Interviewer: Which surface of the target does this binder cover? The target is a putative tail fiber protein with a gp53-like C-terminal domain, from Enterobacteriaceae, and the binder is an 82-residue minibinder.

The target sequence is: MSFFELSGIGTDNLIAKFPNGLIIQVFRRSFVNSATVAVPVITPTTYPTPFPSGLWGVFATKSTYAQVSMSCESATSTGFNIVTVLNTGAGGAATASSAYFIALGY

The starting binder is: QSSRRLYQLVVQNPDIQGFDSEILRDLYDEVMDVYDKEGLNQKKIKKILKKYIKKDMGMKDAEVLKVKVDKKDKNFSAKILN

Predicted starting complex, target first:
């Protein structure tokens, strides 16, 4: 494993660098929901480390069953916007939410 | 071509978001420095946010309308028309 680089073990910010130049980052971020149904909330965030050459994509799954739609928008090599929308009128209970993210690039 | 839409931007203190990014730390600290020294100065804080939104969020035509600071929850927010 002399070419493989892995950092952030035991944290919410894992970086895996492969010998062929592929970089995979796995991380968890919190975000804030609005209390108002159908009003988008933008929570900007960044990868654990910038991609030096480019981003292929960033993907997310929520850590909660709360009725929040979520997207990763305006992604660049340094970060992206978490955009969430509360789908039902029970929104106050999910003011603090989190998601896991996987970003791939080089 | 879509009509412009209202969004809420929320910037959390990086200590609670899960990662202390330099870009977000700089933004948060710049806004909170104005707030701590001058209170909720809408003009100055909007100027800081417009620069960030244009440069780092890719929302070049966005308008910043109303800013709020939540010291208890350690965030600030703004209504944005984009």
């Amino acid at each position: 494993m002399s070419f493989f680089e892995l950092s952030g073990i035991g944290t919410d910010n894992l970086i895996a660098k492969f010998p062929n130049g592929l970089i995979i980052q796995v991380f968890r971020r919190s975000f804030v929901n609005s209390a108002t149904v159908a009003v988008p909330v933008i929570t900007p965030t960044t990868y654990p480390t910038p991609f030096p050459s480019g981003l292929w994509g960033v993907f997310a799954t929520k850590s909660t069953y709360a009725q929040v739609s979520m997207s990763c928008e305006s992604a660049t090599s340094t970060g992206f916007n978490i955009v969430t929308v509360l789908n039902t009128g029970a929104g106050g209970a999910a003011t603090a939410s989190s998601a896991y993210f996987i970003a791939l690039g080089y | 071509q879509s009509s412009r839409r209202l969004y809420q931007l929320v910037v959390q203190n990086p200590d609670i978001q899960g990662f202390d990014s330099e870009i977000l730390r700089d933004l948060y600290d710049e806004v909170m420095d104005v707030y701590d020294k001058e209170g909720l100065n809408q003009k100055k804080i909007k100027k800081i946010l417009k620069k960030y939104i244009k440069k780092d969020m890719g929302m070049k035509d966005a308008e910043v309308l109303k800013v709020k600071v939540d010291k208890k929850d350690k965030n600030f927010s703004a209504k944005i028309l984009n």

Designer: It covers a patch of strands and neighboring loops, centered on the target's Pro40 to Thr46. The binder's first strand forms backbone hydrogen bonds with target Pro40 and Ile42, while its helices and loops bring side chains against Ile42, Pro44 and Thr46. The complexes are all computer models, and every binding outcome is predicted from them rather than measured.

Interviewer: With the starting binder as the baseline, what does Met57Gln do?

Designer: It is predicted to impair binding. Met57, in the binder's second helix, rests against target Ile42, and the mutant has no reliably modeled position on the target. Glutamine has a similar reach, but its polar amide is probably a poor partner for a hydrocarbon side chain.

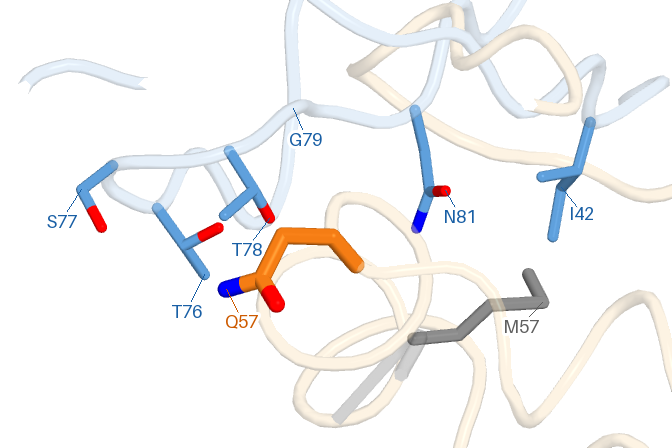
Met57Gln is overlaid on the earlier pose near target Ile42 and Asn81, with the old side chain gray, the new one orange and target residues blue. Here and below, any dashes link polar atoms that lie close in one sampled model; the text counts only contacts that most of the models share.

Interviewer: What about Leu9Pro, in the first strand?

Designer: The predicted effect is negative. Leu9 lies against target Ile42 and Pro44, and with proline the binder's placement becomes uncertain. Proline lacks a backbone amide hydrogen and fits poorly in most strands, so it may distort this one as well as removing leucine's nonpolar bulk.

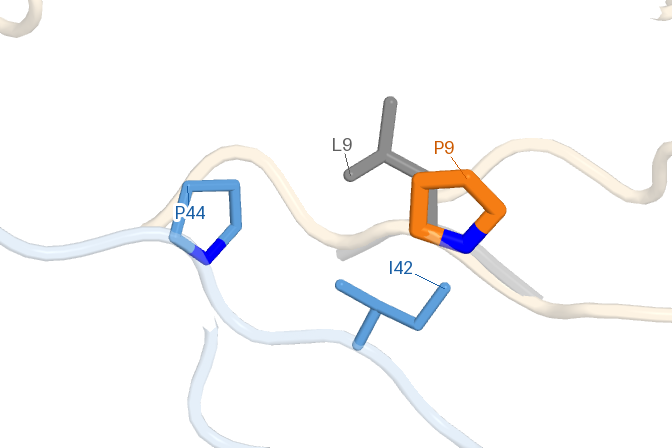
Leu9Pro is shown with target Ile42 and Pro44.

Interviewer: How does Ser21His fare?

Designer: Predicted binding is essentially unchanged. Histidine touches target Thr46 from a binder loop, as serine does. Elsewhere, binder Leu24 loses contact with target Thr45, and binder Tyr52 with target Pro44. The loop seems to have room for a ring but gains nothing from it, so serine stays.

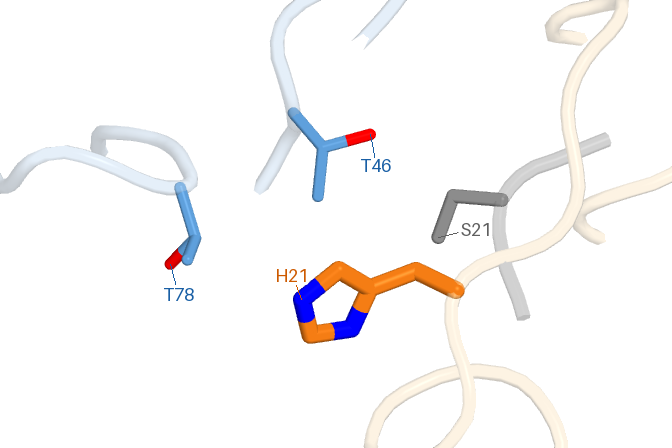
Ser21His is shown with target Thr46 and Thr78.

Interviewer: And Tyr52Asp, in the second helix?

Designer: That substitution is predicted to impair binding. The tyrosine meets target Pro44, whereas the aspartate mutant yields no dependable complex. Aromatic rings sit well against proline, and a short, charged side chain probably cannot replace that surface.

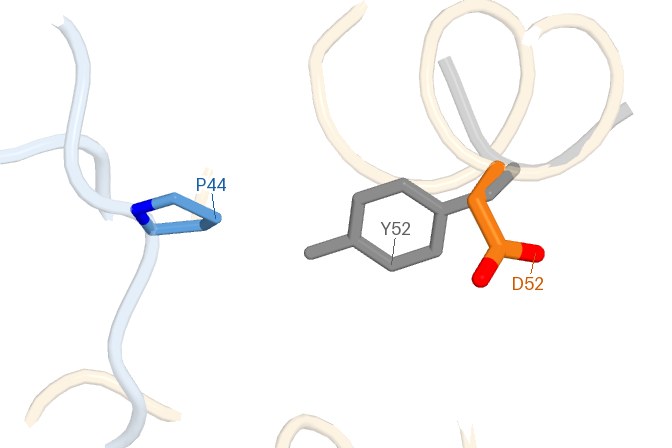
Tyr52Asp is overlaid on the earlier pose beside target Pro44.

Interviewer: What happens with Leu24Val, in the first helix?

Designer: Its predicted effect is negative. Leu24 spans target Pro44, Thr45 and Thr46, and the mutant cannot be placed with confidence. Valine is also nonpolar, but it is shorter and less comfortable in a helix, and either difference could matter.

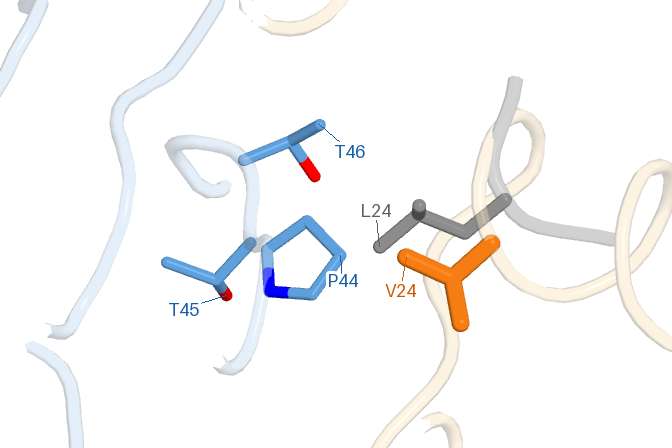
Leu24Val is shown with target Pro44, Thr45 and Thr46.

Interviewer: What does Met57Tyr give?

Designer: Tyrosine is predicted to impair binding. Methionine's contact with target Ile42 gives way to an unresolved binding arrangement. Taken with the glutamine mutant, this suggests that the site suits neither a polar tip nor a broad, rigid ring.

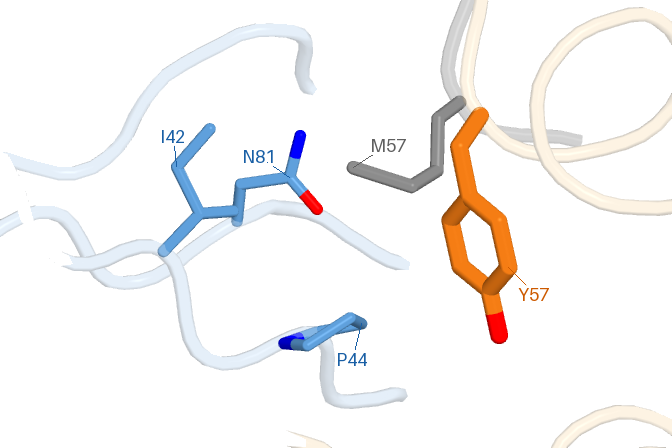
Met57Tyr is shown with target Ile42, Pro44 and Asn81.

Interviewer: And Met59Ala, in the nearby loop?

Designer: Here too the predicted effect is negative. Met59 helps cover target Ile42, and trimming it to a methyl group leaves the modeled complex in doubt. The longer side chain presumably helps shield that isoleucine from water. The starting binder remains the baseline.

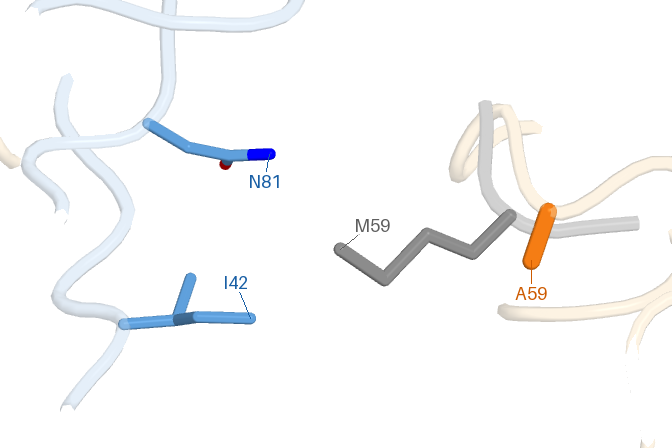
Met59Ala is overlaid on the earlier pose near target Ile42 and Asn81.

Interviewer: What about Gln8Leu, in the first strand?

Designer: It is predicted to improve binding, and this mutant becomes the baseline. Leucine keeps the backbone hydrogen bonds to target Pro40 and Ile42 and the contact with Val41. Binder Gln12 and Gln17 also gain hydrogen bonds to the backbone of target Ser30. A nonpolar side chain is probably a better neighbor for that valine, and may help seat the strand.

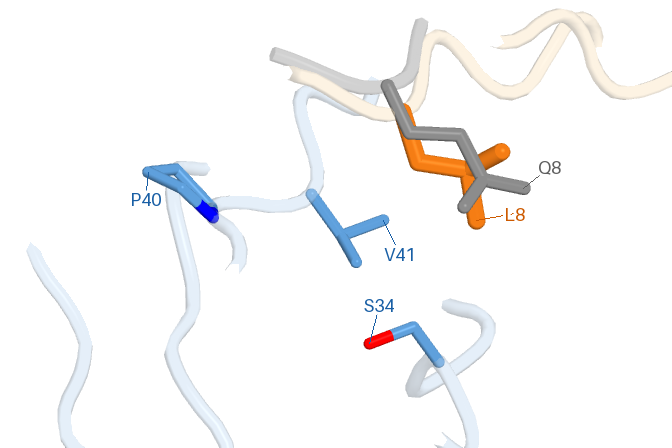
Gln8Leu is shown with target Ser34, Pro40 and Val41.

Interviewer: How does Leu24Tyr compare with that baseline?

Designer: The predicted effect is strongly negative. Leu24 now rests on target Pro44 and Thr45, and no convincing complex emerges with tyrosine. Since both the smaller valine and the larger tyrosine lose ground, the position seems to need something close to leucine's size and shape.

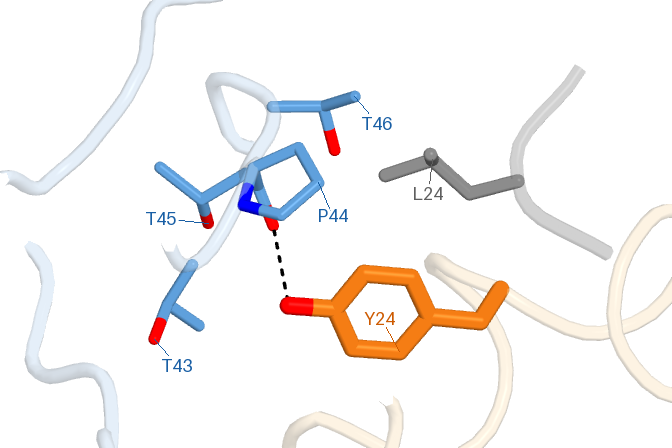
Leu24Tyr is shown with target Thr43, Pro44, Thr45 and Thr46.

Interviewer: What does Tyr7Ala do?

Designer: Its predicted effect is positive, so it joins Gln8Leu in the baseline. Alanine still touches target Pro40 and Ile42 from the first strand. Binder Ser21 gains a hydrogen bond to target Thr46, while binder Met57 moves from target Ile42 to Pro44 and forms a backbone hydrogen bond to Asn81. Binder Leu6 loses its contact with target Val39, and binder Gln12 its bond to the backbone of target Ser30. Removing the ring may let the binder settle into a better overall fit.

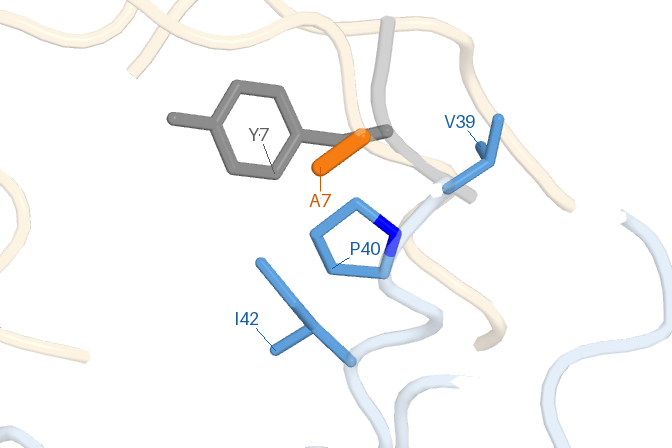
Tyr7Ala is shown with target Val39, Pro40 and Ile42.

Interviewer: And next door, Leu6Val?

Designer: The predicted effect is neutral, and leucine stays. Either side chain only grazes target Val39 and Pro40, which probably explains why the exchange matters so little.

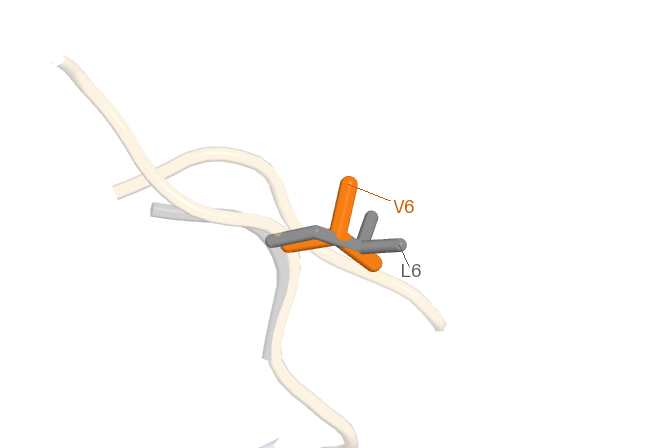
Leu6Val is shown with no target residue close enough to draw.

Interviewer: What does Met57Gln do on this baseline?

Designer: It is predicted to impair binding severely. Met57 now lies against target Pro44, with its backbone bonded to Asn81, and the mutant has no trustworthy placement. The side chain's partner has changed but is still nonpolar, so an amide again seems mismatched.

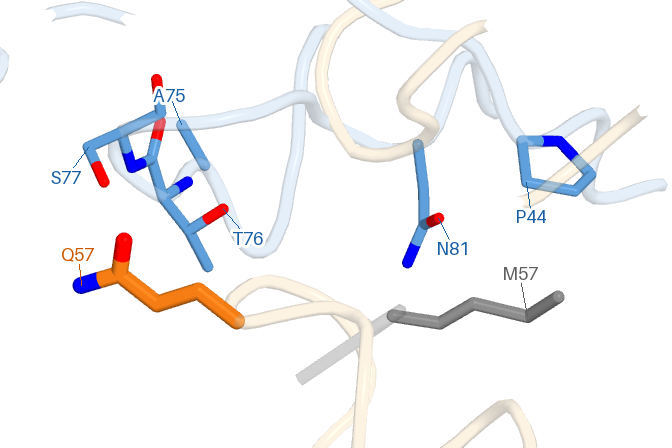
Met57Gln is overlaid on the earlier pose near target Pro44 and Asn81.

Interviewer: How about Ser21Asn?

Designer: The predicted effect is negative. Asparagine still touches target Thr46 but loses serine's hydrogen bond to it. Although an amide can form such bonds, its polar atoms sit farther from the backbone and may miss the partner. The neutral result for histidine comes from a baseline without this bond to lose.

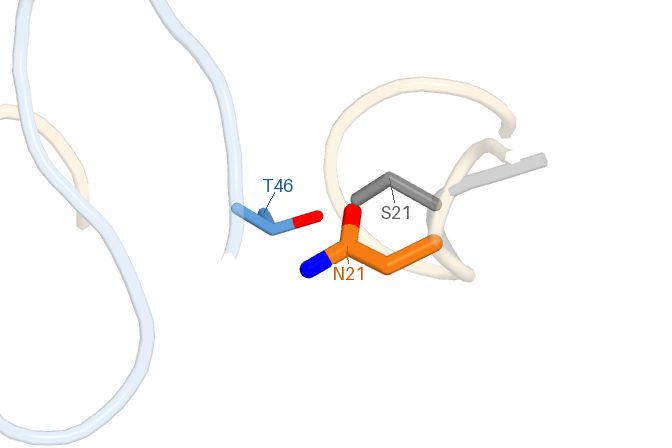
Ser21Asn is shown with target Thr46.

Interviewer: What happens with Gln12Ile, in the first strand?

Designer: Predicted binding stays about level, so glutamine is kept. Gln12 touches target Val32 and Thr43, while isoleucine touches Ser30 and Thr43. Glutamine makes no hydrogen bond to the target in this baseline, so the substitution may simply trade comparable contacts.

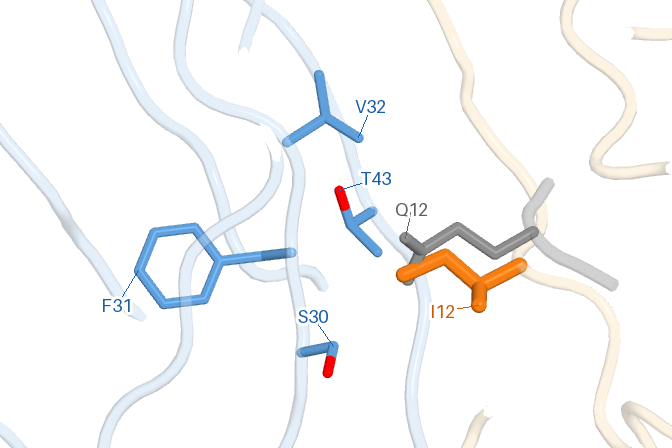
Gln12Ile is shown with target Ser30, Phe31, Val32 and Thr43.

Interviewer: And Met57Ile?

Designer: Isoleucine is predicted to improve binding, and it is carried forward with Ala7 and Leu8. It preserves the contact with target Pro44 and the backbone hydrogen bond to Asn81. Farther away, binder Gln12 and Gln17 gain contact with target Ser30, and the backbone of binder Gly18 bonds to target Asn13. Unlike glutamine or tyrosine, isoleucine is compact and wholly nonpolar, and it may fit the proline more firmly than flexible methionine does.

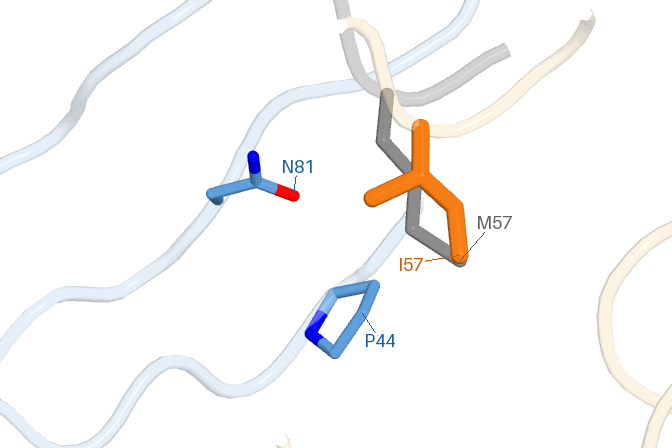
Met57Ile is shown with target Pro44 and Asn81.

Interviewer: What is the effect of Gly18His?

Designer: The predicted effect is sharply negative. Gly18 supplies that backbone hydrogen bond to target Asn13 from a loop, and with histidine it is unclear where the binder sits. Glycine can adopt backbone angles that other residues resist, so histidine may reshape the loop or crowd the interface.

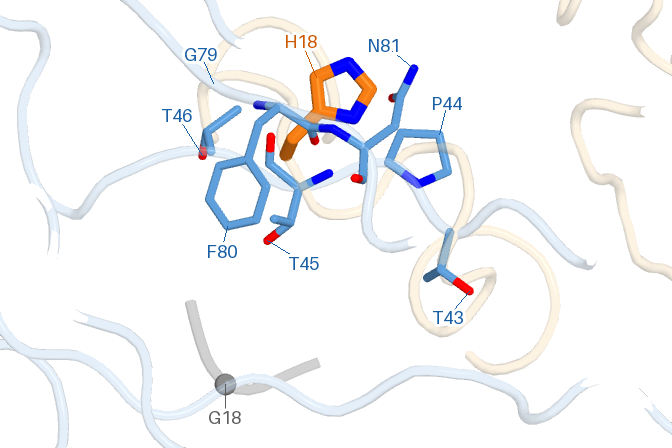
Gly18His is overlaid on the earlier pose near target Thr43 to Thr46 and Gly79 to Asn81.

Interviewer: How does Ser21Asn fare with Ile57 in place?

Designer: It is predicted to impair binding greatly. Again the contact with target Thr46 survives and the hydrogen bond goes. This time binder Gln12 and Gln17 also stop resting against target Ser30, and binder Gly18 loses its bond to target Asn13. A disturbance spreading along the loop could explain the larger penalty.

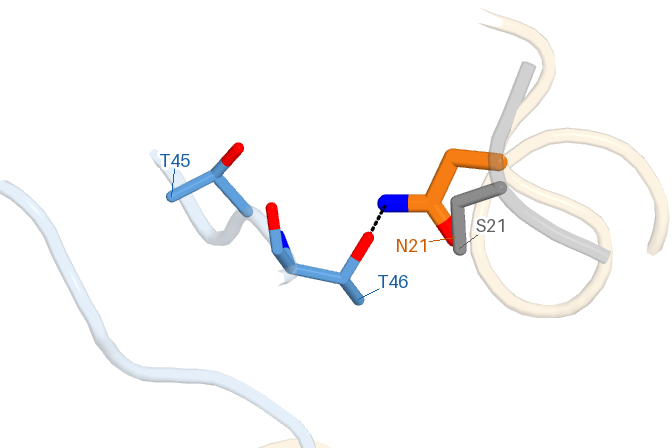
Ser21Asn is shown with target Thr45 and Thr46.

Interviewer: What about Ser77Glu, in the binder's third strand?

Designer: It has a large negative predicted effect. The binder's Ser77 has no consistent contact with the target, yet the mutant gives no reliable complex. The contacts do not explain this result.

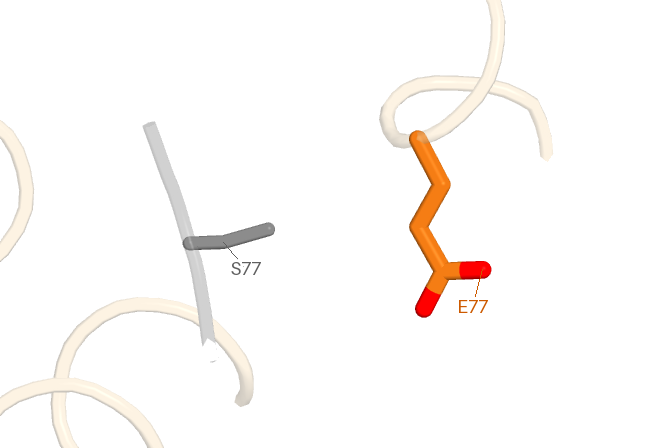
Ser77Glu is overlaid on the earlier pose, with no target residue close enough to draw.

Interviewer: And Gln12Leu?

Designer: Leucine is predicted to impair binding substantially. In this baseline Gln12 hydrogen bonds to target Ser30 and touches Ser30, Phe31 and Thr43. Leucine loses the bond and the Phe31 contact. Binder Gln17 also loses its contacts with target Arg29 and Ser30, including a backbone hydrogen bond to the latter, although binder Tyr52 regains target Pro44. The amide now seems to help anchor this region, a role it lacks in the baseline that tolerates isoleucine, though the shapes of the two replacements may also matter.

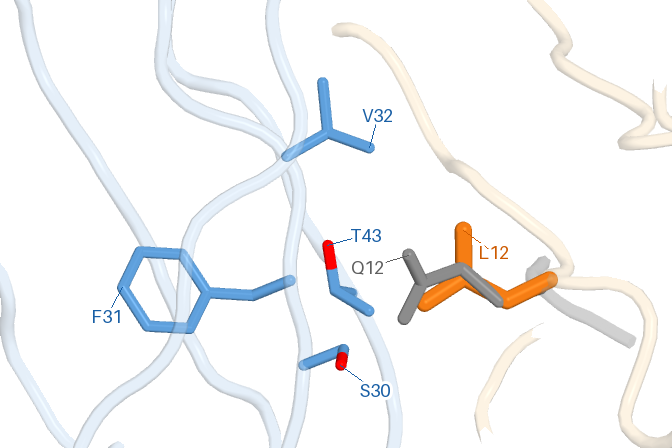
Gln12Leu is shown with target Ser30, Phe31, Val32 and Thr43.

Interviewer: Which design comes out best overall?

Designer: The one carrying Tyr7Ala, Gln8Leu and Met57Ile. It is predicted to bind far better than the starting binder, and its interface is modeled with confidence.

Its sequence is: QSSRRLALLVVQNPDIQGFDSEILRDLYDEVMDVYDKEGLNQKKIKKILKKYIKKDIGMKDAEVLKVKVDKKDKNFSAKILN

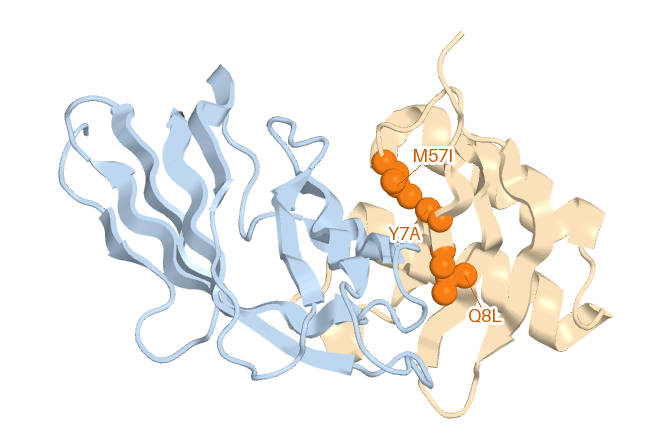
The final complex shows the target in pale blue and the binder in pale orange, with the side chains that differ from the start as orange spheres.

Interviewer: So what does this target want from a binder?

Designer: The predictions favor a strand that pairs with the backbone of target Pro40 and Ile42 through binder positions 8 and 10. Its side chains there are nonpolar: a small alanine at 7, Leu8 against target Val41, Leu9 across Ile42 and Pro44, and Val10 against Val32 and Val41. Binder Leu24, Ile57 and Met59 complete the cover over the target's Ile42 and Pro44.

Beside that patch, they favor well-placed hydrogen bonds: binder Gln12 to target Ser30, binder Gln17 to target Ser30, Pro44 and Thr45, binder Gly18 to target Asn13, and binder Ser21 to target Thr46. Binder Phe19 adds contact with target Asn13, Arg29 and Pro48, though no mutant tests it, Val10 or Gln17.

In the binder, the predictions argue against proline at 9, valine or tyrosine at 24, glutamine or tyrosine at 57, alanine at 59, aspartate at 52 and glutamate at 77. They also favor keeping Gln12, Gly18 and Ser21 once their hydrogen bonds are in place.